Q: The target is a DUF3221 domain-containing protein from Eubacteriales.

Its sequence is: MDYIIEHEPSITGIVEKVEENFIMIYINTEGYPNGASCKVSLDVENDDSYTDVSVGDEVVVYYNGEIAESAPLQINTVYGITLKTPANRDIE

The starting minibinder is: SEEEKEIRIIKTINIYGNLLLIKKKKIEEARNEGRKEEEKELIEEFDAILAGLERRTKRAEEESESEEFKEILRQRLADILAELQ

Co-folded model of the target and the binder:
Amino acid sequence: MDYIIEHEPSITGIVEKVEENFIMIYINTEGYPNGASCKVSLDVENDDSYTDVSVGDEVVVYYNGEIAESAPLQINTVYGITLKTPANRDIE
Amino acid sequence: SEEEKEIRIIKTINIYGNLLLIKKKKIEEARNEGRKEEEKELIEEFDAILAGLERRTKRAEEESESEEFKEILRQRLADILAELQ
């Protein structure tokens, strides 16, 4: 995880929906003051990083740098998702 | 730096506010069109996101050593809540 955090592109968003194989996040993209919803694919074989997110969490998504420009936006290759909360409370 | 951290926290709180406004509009739309199941799901999402905003703001306040920044956080949350009414 330390290598990914230091070397891979990332985005920050608020989780607005959690599904079995994807989450929806609301991100603040450059040039879009209203932000955008983004579908973030989950690889169930690597779900240790994904199963602890809940609607309302702020997360950082580490990915391959490619966002499909559809509606909603899509991130199809995810390396990890971290919570931006301190370790001692309310991880949902 | 501490100032960069504070800027990111405020940006995050503003993002929560924007999302809550979007969800509020979608709730009103679903209600006006009689889409009751969608309305219910949107309300649950809204409530969870609002709880997330309140938790994030409280955590940022508790972690801060700056009384000035704590007051900025409190005021920003109050402004967001007022706008949602």

A: Every structure and outcome here is a computed prediction, with nothing measured in a lab.

Q: How would I15L and L19H together change the binder's interaction with the target?

A: They are predicted to weaken it. Both sit in helix 1. L15 keeps isoleucine's contacts with target I14, Y26 and N28 and adds I27. L19 lies against target I14, E16 and Y26, whereas H19 loses I14. Binder E45 also loses its salt bridge to target K17. Polar histidine may suit this largely hydrophobic patch poorly, though either edit could be responsible. The starting design remains the template, meaning the best design so far, on which each mutant is built.

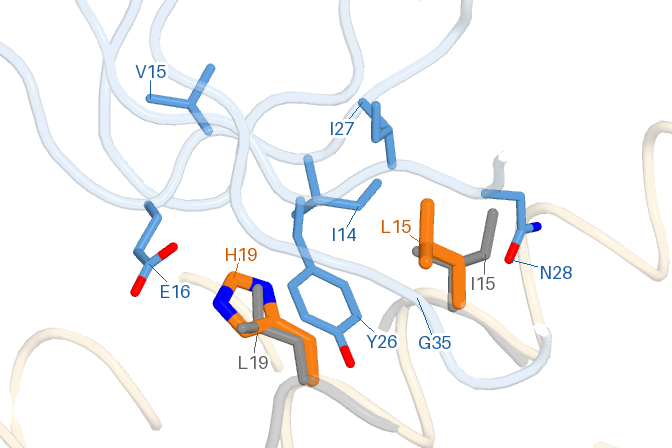
I15L and L19H, with old side chains in gray, new ones in orange, and target residues including I14, E16, Y26 and N28 in blue. In every panel, a dashed line is a polar contact in that particular model; a bond that most other predictions lack is treated as absent in the text.

Q: Is the mutant with Y16D and E45D worse at binding than the template?

A: Yes, it is predicted to be far worse. In helix 1, Y16 rests on target I14 and hydrogen bonds to the backbone of target G56, while E45 in helix 2 pairs with target K17. The mutant cannot be placed reliably, so its contacts are unknown. Aspartate lacks tyrosine's ring and glutamate's reach, and either loss could matter.

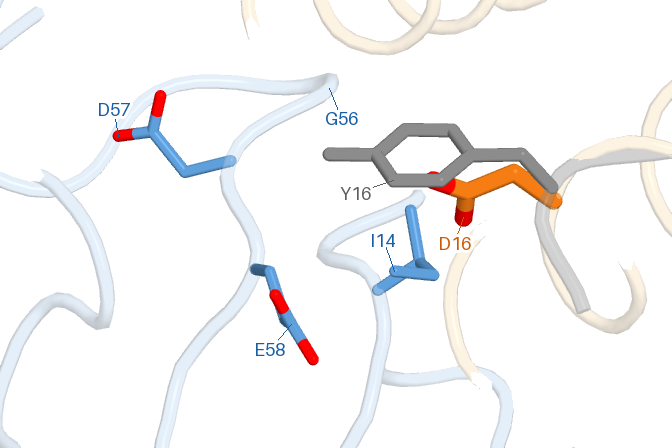
Y16D laid onto the template's pose, near target I14, G56, D57 and E58.

Q: How does A48E fare against the template?

A: It fares far worse in the prediction. A48 in helix 2 sits against target V55, and with glutamate there, no dependable arrangement of the complex emerges. A long, charged side chain probably fits badly where a methyl group meets a hydrophobic neighbor.

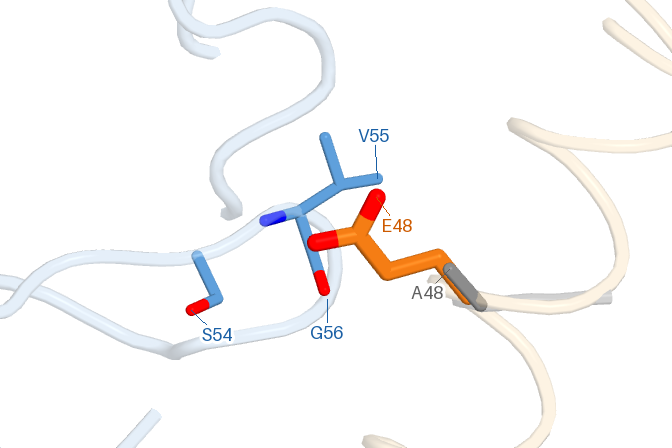
A48E laid onto the template's pose, beside target S54, V55 and G56.

Q: Imagine a binder that differs from the template only by R8E. How would its affinity compare?

A: Its predicted affinity is much higher, and R8E enters the template. Neither residue at this helix 1 position holds a steady contact with the target, so contacts don't explain the gain. One possibility is that a negative charge is more welcome than a positive one near target K84.

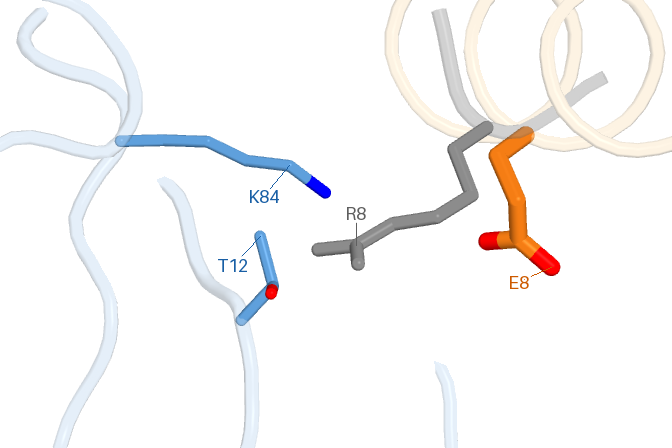
R8E with target T12 and K84.

Q: Good or bad for binding: L21I with R56F?

A: Very bad, by the prediction. Position 21 in helix 1 makes no lasting target contact before or after. R56 in helix 2 forms a salt bridge with target E58, while F56 finds no stable partner. The binder shifts, and its T12 loses target E58 as its K23 loses the salt bridge to target E16. Removing the charge at 56 is the likelier cause, but the edits are not separated.

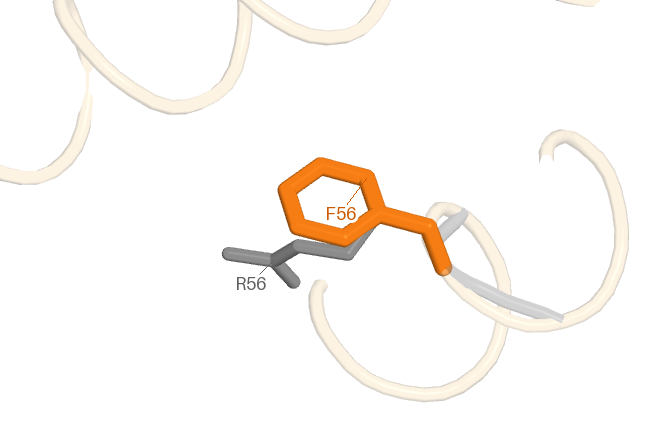
R56F, with the old binder laid onto the new pose and no target residue near enough to draw.

Q: How would I15A change the interaction?

A: It likely wouldn't change it, as the predictions are about equal, and the template keeps I15. Alanine still meets target Y26 and N28, as isoleucine does in the current template. Elsewhere, binder N18 loses a hydrogen bond to target N34, and binder R55 comes off target R89. Isoleucine's extra bulk seems dispensable here.

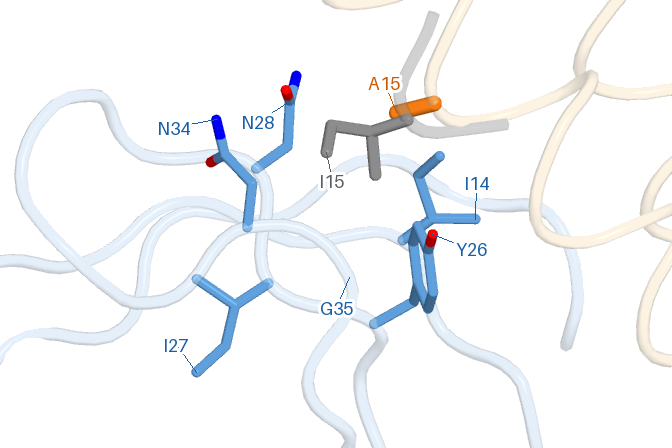
I15A among target residues including I14, Y26, N28 and N34.

Q: Is the N18F mutant worse at binding than the template?

A: Yes, it is computed to be worse. N18 in helix 1 hydrogen bonds to the backbone of target N34. Phenylalanine lies against target Y26 and N34 but cannot make that bond. The site appears to suit a small polar amide better than a bulky ring.

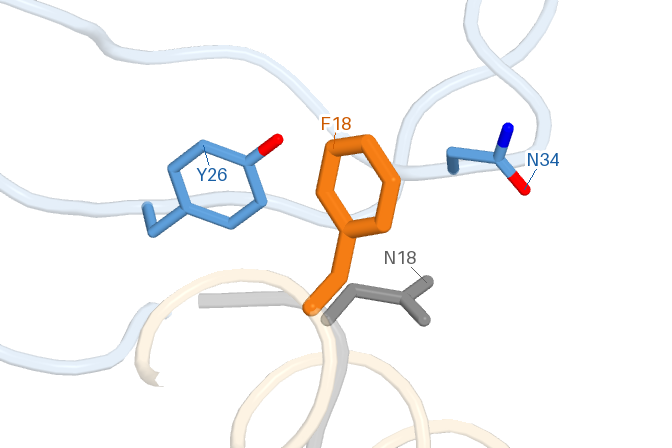
N18F beside target Y26 and N34.

Q: Briefly, how does the mutant with T12A and R55Y fare?

A: It is predicted to fare far worse. T12 in helix 1 sits against target E58 and hydrogen bonds to it, whereas alanine has no hydroxyl and hardly reaches it. R55 in helix 2 lies along target R89 despite their like charges, and tyrosine only grazes target P86, A87 and R89. Both sites lose contact, so neither edit can take the blame alone.

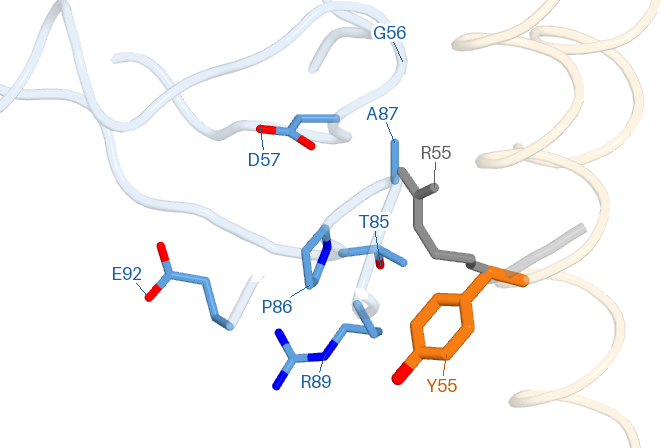
R55Y with target residues including P86, A87, R89 and E92.

Q: Suppose the only edit to the template is K58E. How would affinity compare?

A: Higher affinity is expected, and K58E joins R8E in the template. Binder K58, in helix 2, has no persistent target contact, and the glutamate just brushes target R89. With so little direct contact, the benefit plausibly comes from replacing repulsion with attraction near that arginine.

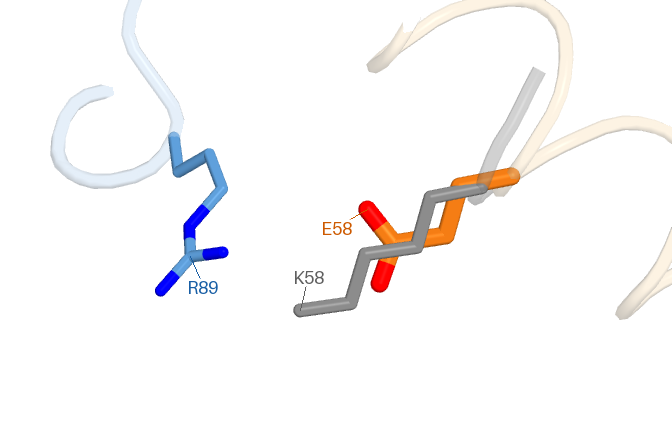
K58E near target R89.

Q: Good or bad for binding: R59K?

A: Neither, according to the prediction, so R59 stays. Both side chains reach from helix 2 to hydrogen bond with target T85 and the backbone of target K84. Lysine gives up a salt bridge to target E92 but settles against T85. The shared hydrogen bonds may be why either serves.

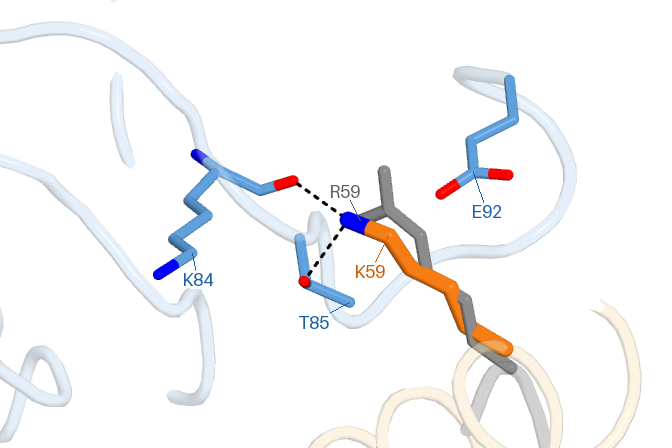
R59K with target K84, T85 and E92.

Q: What would K11R and R56K together do to the interaction?

A: They are predicted to strengthen it, and both enter the template. In helix 1, K11 has no regular partner, and R11 lightly touches target N28. K56 keeps arginine's salt bridge to target E58 and its contact with target T85, adds packing against that glutamate, and no longer holds a like charge close to target K84. Binder E8 gains a salt bridge to K84, while binder R59 loses its hydrogen bond to T85. A better arrangement of charges may explain the gain, though neither edit is isolated.

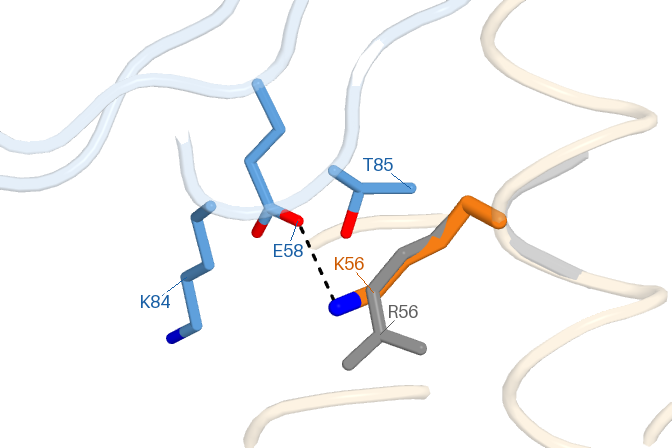
R56K with target E58, K84 and T85.

Q: Does the mutant with E45Q and K56R bind worse than the template?

A: Yes, its modelled binding is worse. Q45 still rests on target V55 but, being neutral, loses the salt bridge to target K17. R56 keeps the salt bridge to target E58 and the contact with target T85, without lysine's packing on that glutamate. Either loss could contribute.

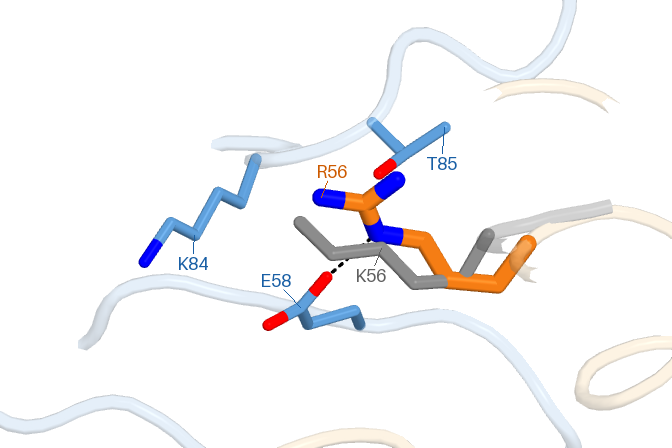
K56R with target E58, K84 and T85.

Q: How does L19N fare compared with the template?

A: It fares far worse in the prediction. L19 spans target I14, E16 and Y26, and the asparagine mutant has no trustworthy placement on the target. Together with the earlier mutant containing L19H, this suggests that the patch needs a hydrophobic side chain.

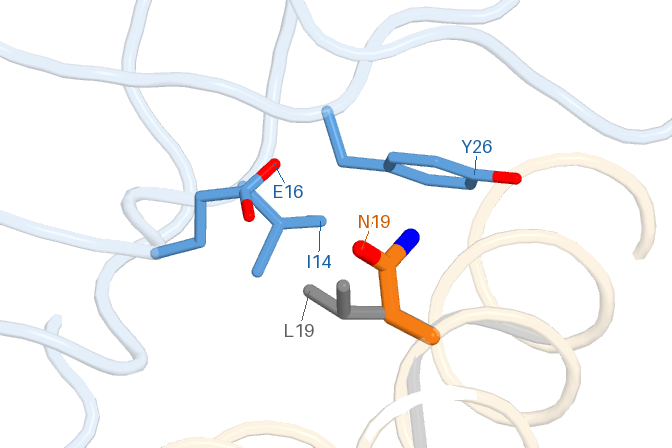
L19N laid onto the template's pose, facing target I14, E16 and Y26.

Q: Picture the template with just Y16G. How would its affinity compare?

A: Its computed affinity is much lower. Glycine keeps neither tyrosine's contact with target I14 nor its bond to the backbone of target G56. The binder moves, its L19 leaving target I14 and its R55 leaving target R89. Tyrosine probably anchors the pose, which also fits the mutant containing Y16D, and glycine may loosen the helix too.

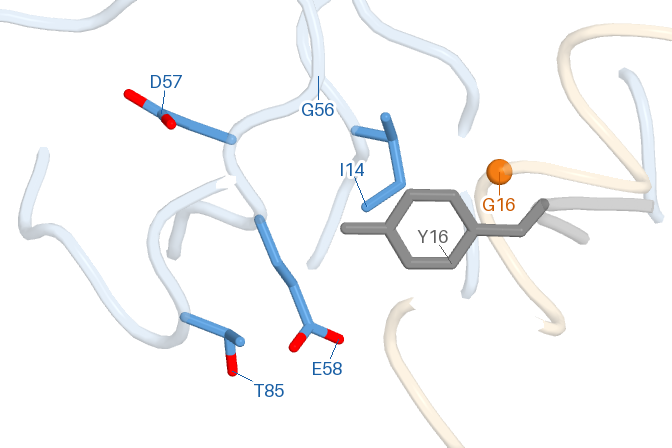
Y16G with target residues including I14, G56 and E58.

Q: Is K56H good or bad for binding?

A: It is predicted to be very bad. Histidine still touches target T85, but offers target E58 only a hydrogen bond in place of lysine's salt bridge and packing. Histidine is shorter and mostly neutral, so this site appears to want a long, positive side chain, consistent with the mutant containing R56F.

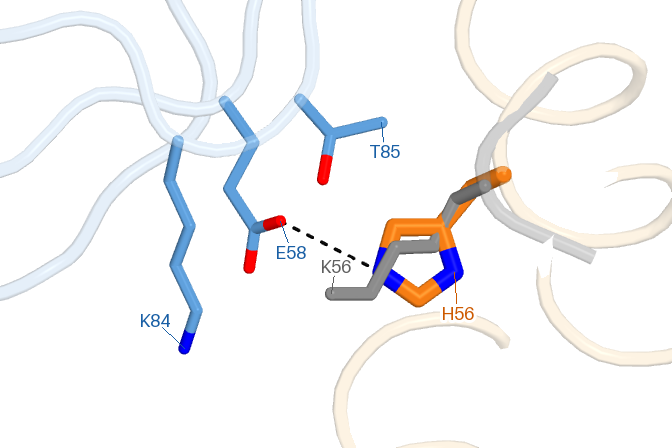
K56H with target E58, K84 and T85.

Q: How would I15R with E45D change the interaction?

A: They are expected to weaken it greatly. I15 lies against target Y26, N28 and N34, whereas R15 meets target G56 and D57, forming a salt bridge with the latter. D45 loses glutamate's hold on target K17 and V55, and binder N18 loses its bond to target N34. The new salt bridge apparently cannot offset these losses, though each edit's share is unknown.

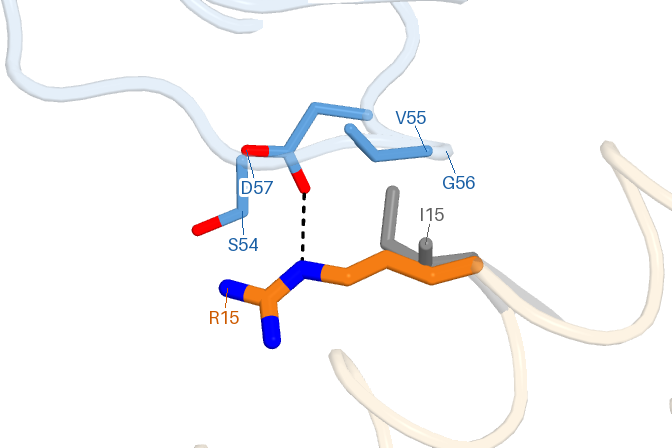
I15R, with the old binder laid onto the new pose, near target S54, V55, G56 and D57.

Q: Which design comes out best overall?

A: The template carrying R8E, K11R, R56K and K58E, which is predicted to bind far better than the start and has a confidently modelled interface.

Its sequence is: SEEEKEIEIIRTINIYGNLLLIKKKKIEEARNEGRKEEEKELIEEFDAILAGLERKTERAEEESESEEFKEILRQRLADILAELQ

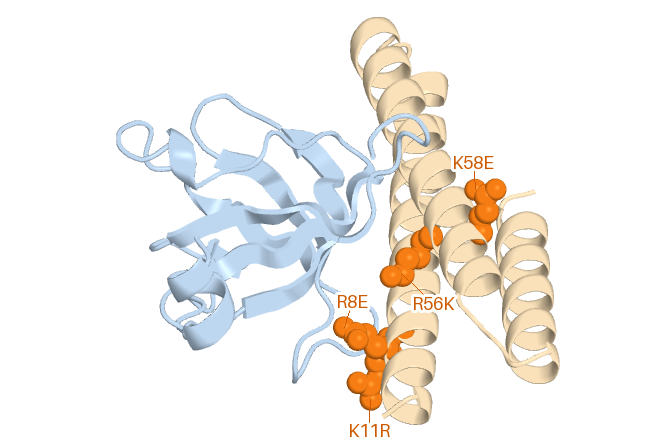
The whole final complex, with the target in pale blue, the binder in pale orange and the side chains that differ from the start as orange spheres.

Q: What does this target want from a binder?

A: In helix 1, the predictions favor tyrosine at 16 and hydrophobic leucine at 19, set against the target strands bearing I14 and Y26. They also favor asparagine at 18 for its bond to the target's backbone, while 15 accepts isoleucine or alanine. In helix 2, they favor a small residue at 48 against target V55, a positive one at 56 facing target E58, probably lysine, and arginine or lysine at 59.

Glutamates at binder positions 8 and 58 are favored too, and in the final model they form salt bridges with target K84 and R89, respectively. Binder T12 and E45 look worth keeping, though they change only alongside other edits. The predictions argue against stripping the ring from 16, making 19 polar, putting a bulky ring at 18 or glutamate at 48, and removing the charge at 56.